Mutational analysis of a nanobody against an Aquimarina DUF3887 protein

A phenylalanine on a strand near the target's C-terminus marks the binding site, offering both an aromatic ring to pack against and a backbone open to hydrogen bonding. The target is a DUF3887 domain-containing protein from Aquimarina, and the binder is a 123-residue nanobody (VHH). All structures and effects on binding are computed rather than measured, and may be in error.

Target sequence: MKHTLILLFSTVLSMTITAQEADAYKKVTTSFTEHFNQQDAAAIFELYTPETQNDITKEGVAAFVKGCYSQFGKLTQTEFQNTSGKVHTYTATFEKASLSMELLLDDQDKIISIQFDQL

Starting nanobody: QVQLVESGGGLVQAGGSLRLSCAASGFTLSIFAMGWYRQAPGKEREFVAAINLYSGSTYYADSVKGRFTISRDNAKNTVYLQMNSLKPEDTAVYYCAVGRGLSITREENYRYWGQGTQVTVSS

The predicted pose of the binder on its target:
Amino acid sequence: MKHTLILLFSTVLSMTITAQEADAYKKVTTSFTEHFNQQDAAAIFELYTPETQNDITKEGVAAFVKGCYSQFGKLTQTEFQNTSGKVHTYTATFEKASLSMELLLDDQDKIISIQFDQL
Amino acid sequence: QVQLVESGGGLVQAGGSLRLSCAASGFTLSIFAMGWYRQAPGKEREFVAAINLYSGSTYYADSVKGRFTISRDNAKNTVYLQMNSLKPEDTAVYYCAVGRGLSITREENYRYWGQGTQVTVSS
């Protein structure tokens, strides 16, 4: 009887041990936060890979940053939640809302993708 | 919860026009781009047009530039695709989608999709 409960707890713990925040991702989220709060869209644009830069443009980044800052205020915290492959998921807390944030970097620690969603 | 509903599809002769609408509910339009994708039979789904919901900036696939116009009405939570000078090659199911970040042309960045509306352009 007692051995069955131990096995169930072991299975749950095994699933949680695999998630760790990579140092490069922590550095990028810190830089993103600083630049976002300064509304420095040019600095944020430079965090992306060249391929993604062609897709999103400087004008697109500026519009996104202005829009998010106007609607939600400063980004006050990014809390690491988990990983799936190289994708890191965070809770991004703004002054007026919290969103999920998924981040993917390339091997040079440039942003391939950063995506926000409703929690 | 977020829902996207397309309307305005139908059958039209080449050279004609249609206006598609995408009504969003359970979602503010203020933090995302909205886009239109299309899928013809036997082909991969492809980007058509997108609009940034804050700036109003618009983006188009080369195949539709000058013929299609994307616009928004934030008061109605609706995005439109005006399709002029339609060609048989424009025949497809048209999907409305919401981009979850700054990348607006990569399909895998869209999390919310409508059910699609059929556009058929006869020659």
């Amino acid at each position: 009887m007692k051995h069955t409960l131990i096995l169930l707890f072991s299975t749950v713990l095994s699933m949680t041990i695999t998630a760790q925040e990579a140092d490069a991702y922590k550095k990028v989220t810190t830089s993103f936060t600083e630049h976002f709060n300064q509304q420095d869209a040019a600095a944020i644009f430079e965090l992306y890979t060249p391929e993604t830069q062609n897709d999103i443009t400087k004008e697109g980044v500026a519009a996104f940053v202005k829009g998010c800052y106007s609607q939600f205020g400063k980004l006050t915290q990014t809390e690491f939640q988990n990983t799936s492959g190289k994708v890191h998921t965070y809770t991004a807390t703004f002054e007026k809302a919290s969103l999920s944030m998924e981040l993917l970097l390339d091997d040079q620690d440039k942003i391939i993708s950063i995506q926000f969603d409703q929690l | 919860q977020v829902q996207l509903v397309e309307s305005g599809g139908g059958l039209v002769q080449a050279g004609g026009s249609l206006r598609l609408s995408c009504a969003a509910s359970g979602f503010t339009l203020s933090i995302f781009a909205m886009g239109w994708y299309r899928q013809a039979p036997g082909k991969e789904r492809e980007f058509v047009a997108a609009i940034n919901l804050y700036s109003g900036s618009t983006y188009y696939a080369d195949s539709v530039k000058g013929r299609f116009t994307i616009s928004r009405d934030n008061a109605k939570n609706t995005v439109y695709l005006q399709m002029n000078s339609l060609k048989p090659e424009d025949t497809a199911v048209y999907y409305c989608a919401v981009g979850r970040g700054l990348s607006i042309t990569r399909e895998e960045n869209y999390r919310y999709w409508g059910q699609g509306t059929q556009v058929t352009v006869s020659s």

Numbering is sequential along each chain and follows no antibody scheme. The phenylalanine is target Phe116, which lies against binder Phe32 of CDR1 and pairs its backbone with binder Arg100 of CDR3. On the helical side of the site, binder Leu102 sits among target Tyr48, Ile56, Val61 and Phe64, while binder Ser103 and Thr105 hydrogen-bond to target Asp55. Each variant is made from, and compared with, the best design so far, called the template.

(1) Following I104P and R106T in CDR3, the target is predicted to be bound less well than by the template. Binder Ile104 and Arg106 only graze target Asp55, and the variant cannot be placed reliably on the target, so the contacts do not explain the loss. Proline restricts the backbone and removes an amide hydrogen, which may distort the loop, but its effect cannot be separated from that of R106T. Neither mutation is kept.

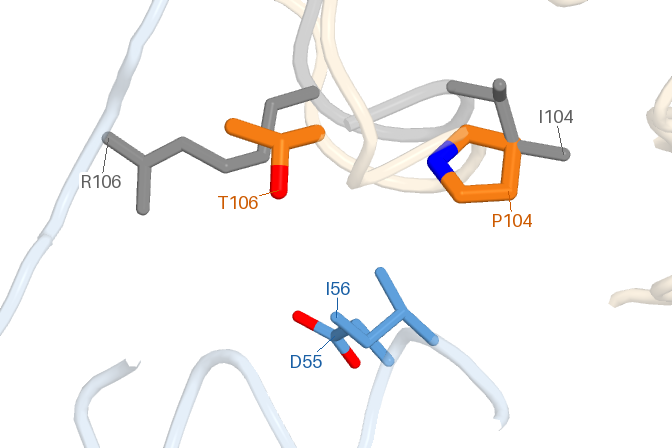
I104P and R106T are shown with the old side chains in gray, the new ones in orange, and target Asp55 and Ile56 in blue. Dashes in these pictures mark polar contacts in a single prediction; the text counts only contacts that most of the models share.

(2) The affinity prediction for T105V and E108T in CDR3 shows no real departure from the template. Valine resembles threonine in shape but lacks its hydroxyl, so binder position 105 trades a hydrogen bond to target Asp55 for simple packing. Position 108 stays at the fringe of target Gln115. Elsewhere, binder Leu29 gains contact with target Phe72, and binder Arg100 loses its salt bridge to target Glu102. These shifts may be minor or may cancel, and the template is unchanged.

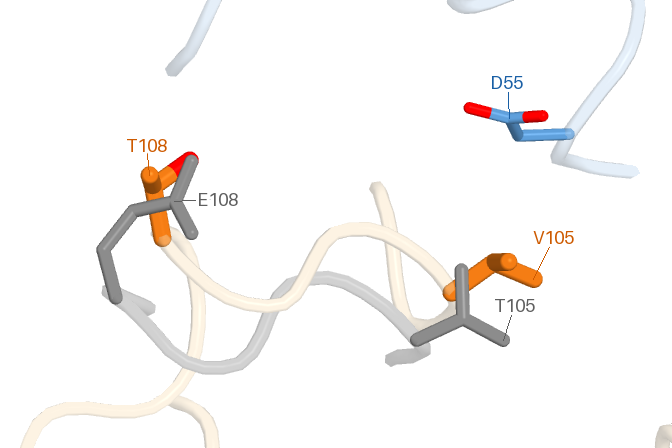
T105V and E108T are shown beside target Asp55.

(3) Predicted affinity for the variant with T28Y in CDR1 and L102F in CDR3 stays about the same. Binder Phe102 keeps the leucine's contacts with target Tyr48, Val61 and Phe64, and exchanges Ile56 for the target's own Phe32. This hydrophobic patch therefore appears to accept a larger nonpolar side chain. Binder Tyr28 rests on target Gln118, whereas the threonine only skims Gln71. Binder Leu29 also meets target Phe72, and binder Ser103 loses its hydrogen bond to target Asp55. The mutations are not carried forward.

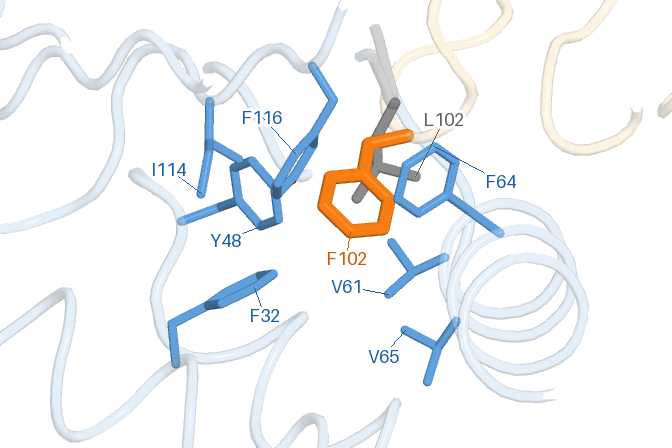
L102F is shown among target Phe32, Tyr48, Val61, Phe64, Val65, Ile114 and Phe116.

(4) The variant with F27H in CDR1 and Y54H in CDR2 is modelled as binding the target more weakly. In the template, binder Phe27 makes marginal contact with target Gln118, and binder Tyr54 lies over Gly67 of a target helix. No dependable complex emerges for the variant. Histidine is smaller and more polar than either original residue, so poorer packing against the helix or within CDR1 is a possible cause. The template stands.

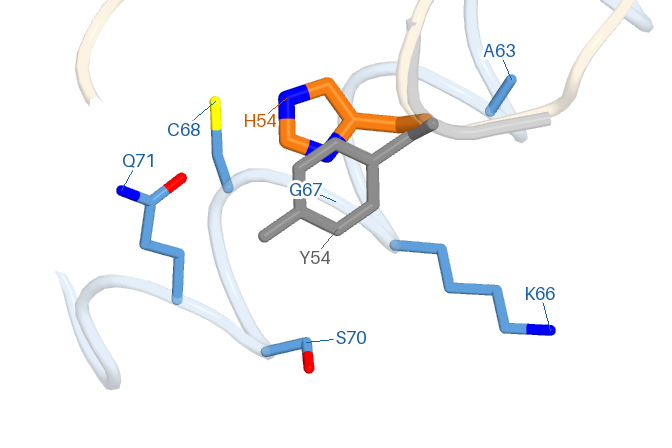
Y54H is shown near target Ala63, Lys66, Gly67 and Gln71, with the variant laid onto the template's pose.

(5) For T28D in CDR1 and S55R in CDR2, the computed result is a probable loss in affinity. Binder Thr28 and Ser55 are peripheral, just reaching target Gln71 and Ala63, respectively. Both mutations put a charge where a small neutral residue sits, and arginine also adds bulk. The variant's position on the target is uncertain, and the sparse original contacts do not identify a cause. Both mutations are dropped.

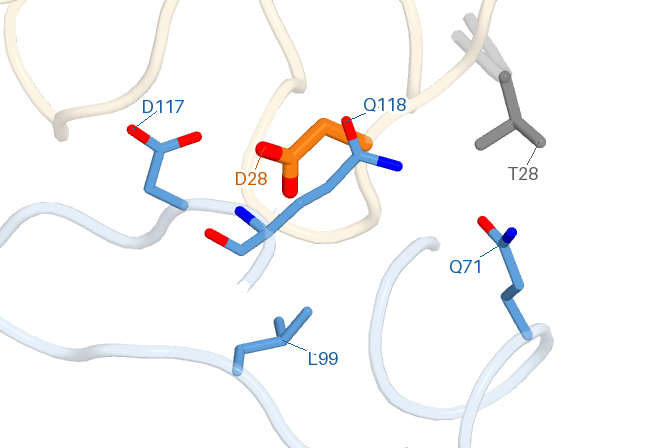
T28D is shown near target Gln71, Leu99, Asp117 and Gln118, with the variant superimposed on the template's pose.

(6) Following S55N in CDR2 and R111L in CDR3, binding is expected to be weaker than with the template. Binder Arg111 forms a salt bridge with Glu102 on a target strand, which leucine cannot reproduce, while binder Ser55 hardly engages target Ala63. Loss of the charge pair is a plausible reason, although the variant has no trustworthy bound structure and Asn55 may contribute. The template is retained.

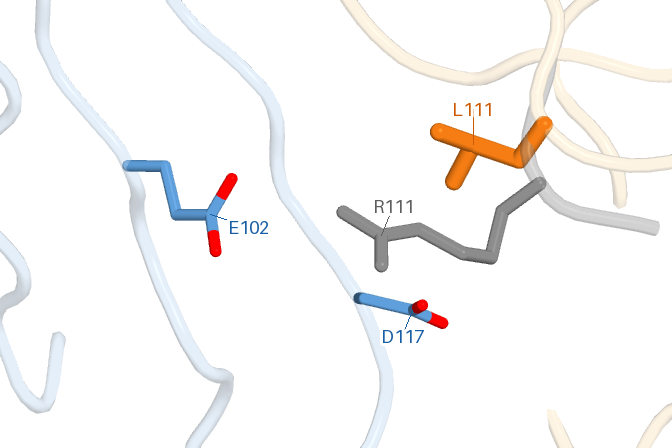
R111L is shown with target Glu102 and Asp117.

(7) The affinity prediction for S30G in CDR1 and L102E in CDR3 is a decline from the template. Glycine removes the hydroxyl of binder Ser30, a residue that hydrogen-bonds to target Gln71. Glutamate at binder position 102 would bring a charge into the patch formed by target Tyr48, Ile56, Val61 and Phe64. Burying an unpaired carboxylate is costly, which would fit the tolerance of leucine and phenylalanine here. This remains an inference, since the mutations come together and the variant has no well-defined placement. Neither is adopted.

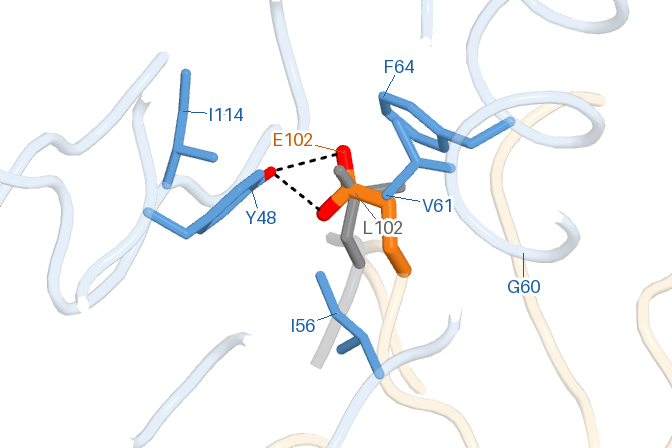
L102E is shown among target Tyr48, Ile56, Gly60, Val61, Phe64 and Ile114.

(8) Predicted affinity for the variant with Y54E and S55K in CDR2 goes down. The template presents the ring of Tyr54 to target Gly67 and holds Ser55 at the edge of target Ala63. Long charged side chains may suit this small, uncharged stretch of helix surface poorly, but no reliable model of the complex is available to confirm it. The template does not change.

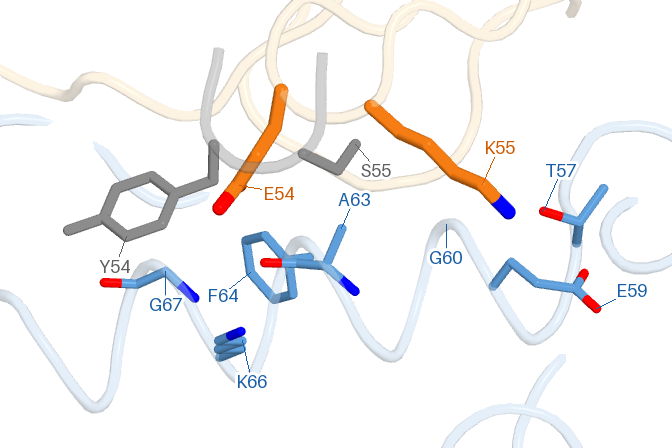
Y54E and S55K are shown facing target Thr57, Glu59, Gly60, Ala63, Phe64, Lys66 and Gly67.

(9) For Y54T and Y59S in CDR2, the prediction is that there is probably no real difference. Binder Thr54 settles against target Ala63 instead of Gly67, and Ser59 gives up the tyrosine's faint contact with target Thr57 and Gly60. Binder Leu29 replaces Ile31 on target Phe72, and binder Thr105 and Arg106 gain packing against target Asp55 and Ile112, respectively. Binder Arg100 loses its salt bridge to target Glu102 and its packing on Gln115. An aromatic ring at position 54 thus seems dispensable when the interface can readjust. The template remains in place.

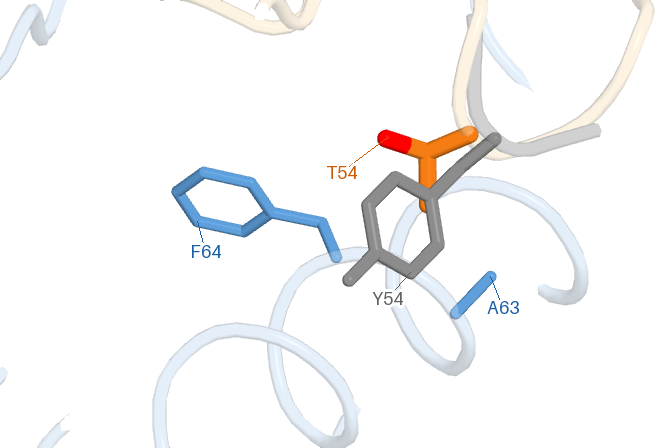
Y54T is shown with target Ala63 and Phe64, with the template laid onto the variant's pose.

(10) The variant with F32V in CDR1 and R100H in CDR3 is computed to bind less well. Both original residues engage target Phe116, binder Phe32 through packing and binder Arg100 through its backbone. The arginine also forms salt bridges with target Glu102 and Asp117 and a hydrogen bond with Gln115. The shorter, mostly neutral histidine is unlikely to keep those salt bridges, and valine offers less surface than phenylalanine. The variant yields no convincing bound arrangement, and either mutation could be responsible. Both are set aside.

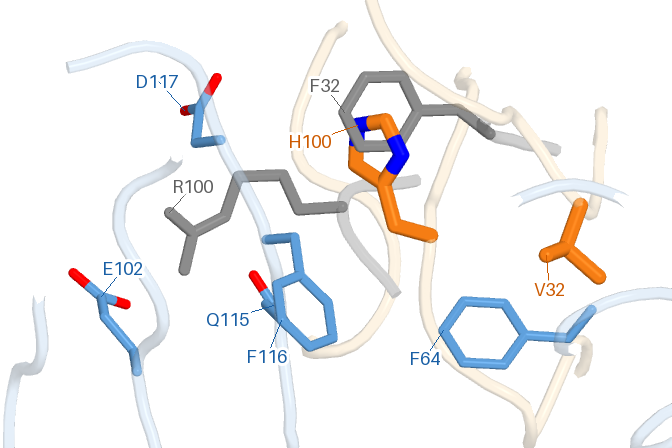
F32V and R100H are shown with target Phe64, Glu102, Gln115, Phe116 and Asp117.

(11) Following R100G and E108S in CDR3, the target is predicted to be bound better than by the template. Binder Gly100 gives up all of the arginine's side-chain contacts but keeps the backbone hydrogen bond to target Phe116. Ser108, like the glutamate, only brushes target Gln115. Binder Arg106 gains a hydrogen bond to target Thr52, while binder Leu102 loses contact with target Val61 and binder Ser103 loses its bond to target Asp55. The contacts alone do not explain the gain. Glycine may let the loop lie more easily along the target strand, or removing binder Glu108 may reduce repulsion from an acidic site. This variant becomes the template.

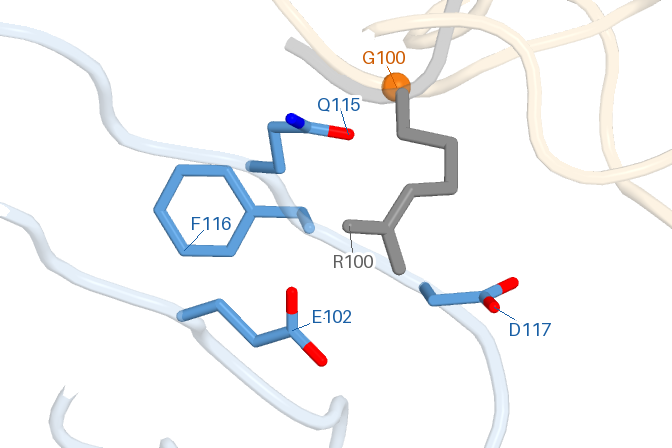
R100G is shown with target Glu102, Gln115, Phe116 and Asp117.

(12) The affinity prediction for A33L in CDR1 and T105S in CDR3 is a large improvement over the template. Binder Thr105 has no stable target contact in the current template, whereas Ser105 hydrogen-bonds to target Asp55 through both backbone and side chain. The backbone of neighboring Ile104 now bonds to Asp55 as well. Binder Leu102 regains target Val61 but leaves Tyr48, and binder Arg106 loses a salt bridge to Asp55. The unbranched serine may allow the loop to close around the aspartate. Leu33 makes no lasting contact with the target, nor does the alanine it replaces, but it could support the loops from within, so the gain belongs to the pair. Both mutations enter the template.

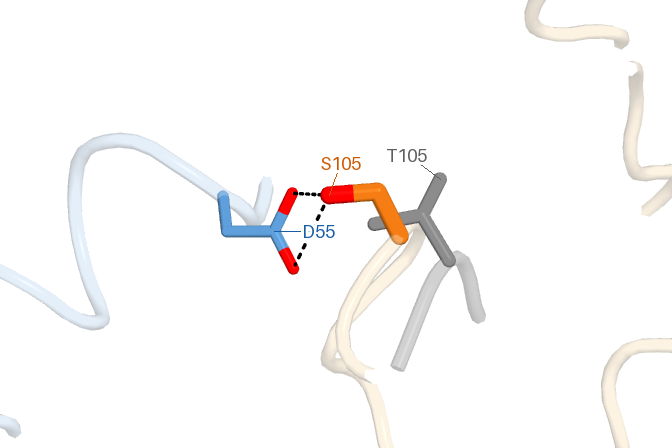
T105S is shown beside target Asp55.

(13) Predicted affinity for the variant with S103N and I104L in CDR3 goes down sharply. Binder Asn103 packs against target Thr52, which the serine only skirts. Leu104, however, retains little contact with target Asp55, losing the isoleucine's packing and backbone hydrogen bonds. Farther away, binder Phe32 gains target Phe64, but binder Ser30 loses its bond to target Gln71, and binder Ile31 and Tyr54 come away from target Cys68 and Lys66. Although both mutations are chemically modest, together they appear to disturb the loop's fit around Asp55. They are not kept.

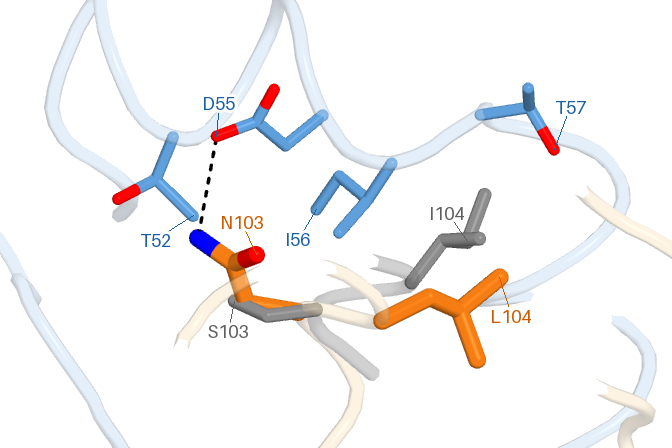
S103N and I104L are shown with target Thr52, Asp55, Ile56 and Thr57.

(14) The variant with S30I and F32I in CDR1 is modelled as binding the target better. Binder position 30 exchanges a hydrogen bond to target Gln71 for packing against Leu99, Phe116 and Asp117, while position 32 shifts from target Phe116 to Phe64. The backbones of binder Thr28 and Leu29 gain hydrogen bonds to target Gln118 and Gln71, respectively. Binder Tyr54 trades target Lys66 for Phe64, and binder Ile31 leaves target Cys68. The isoleucines together seem to cover the nonpolar surface between strands and helix more fully, while Gln71 still has a polar partner. This variant is the new template.

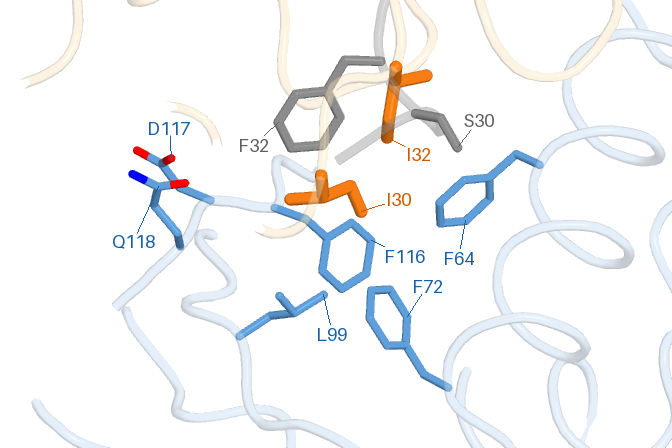
S30I and F32I are shown with target Phe64, Phe72, Leu99, Phe116, Asp117 and Gln118, with the preceding template laid onto the variant's pose.

(15) For G100L and S108V in CDR3, the computed result is a large loss in affinity. In the template, both binder residues hold the target strand through backbone hydrogen bonds, Gly100 to Phe116 and Ser108 to Gln115. The variant cannot be positioned with any certainty. Branched nonpolar side chains may disturb this backbone approach or sit poorly near target Glu102 and Asp117. Size alone is an incomplete explanation, because arginine at position 100 also makes the bond to Phe116. Neither mutation is retained.

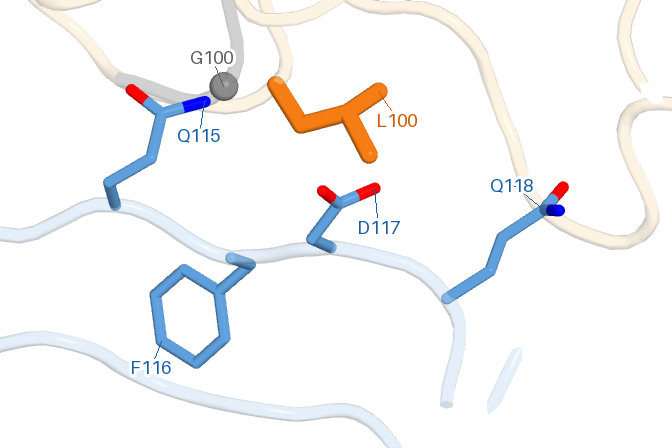
G100L is shown alongside target Gln115, Phe116, Asp117 and Gln118.

The best design overall is variant 14, which carries S30I, F32I, A33L, R100G, T105S and E108S. It is predicted to bind far better than the starting nanobody, and its interface is modelled with confidence.

Final nanobody: QVQLVESGGGLVQAGGSLRLSCAASGFTLIIILMGWYRQAPGKEREFVAAINLYSGSTYYADSVKGRFTISRDNAKNTVYLQMNSLKPEDTAVYYCAVGGGLSISRESNYRYWGQGTQVTVSS

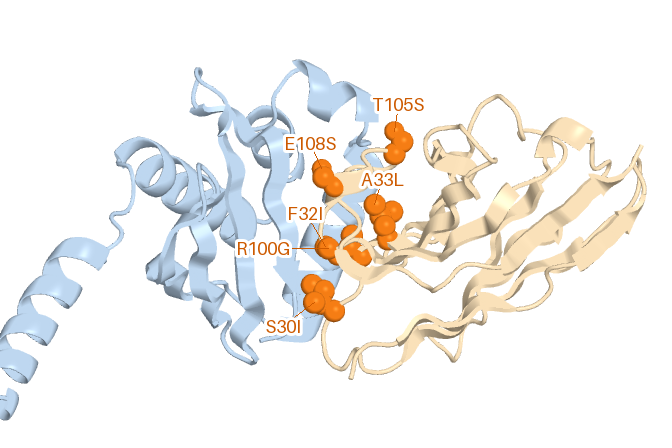
The whole final complex is shown with the target in pale blue, the binder in pale orange, and the side chains that differ from the start as orange spheres.

The predictions favor a binder whose CDR3 backbone holds both sides of the site. Along the strand, binder Gly100 and Ser108 bond to target Phe116 and Gln115. At the helix, binder Ile104, Ser105 and Arg106 gather around target Asp55. The favored choices are glycine at 100, small hydroxyl side chains at 105 and 108, and the original isoleucine at 104. Between these anchors the site suits nonpolar side chains, with binder Leu29 on target Phe72 and Leu99, binder Ile30 on target Leu99 and Phe116, and binder Ile32 and Leu102 on target Phe64. At the acidic edge, binder Arg111 pairs with target Glu102 and Asp117, and binder Tyr112 hydrogen-bonds to Asp117.

The predictions disfavor variants with a negative charge at binder position 102, proline or leucine at 104, histidine or leucine at 100, leucine in place of Arg111, or larger polar residues at 55. Because the mutations are all made in pairs, each single-position preference is an inference. Taken together, they favor a close backbone fit and hydrophobic coverage over keeping every salt bridge.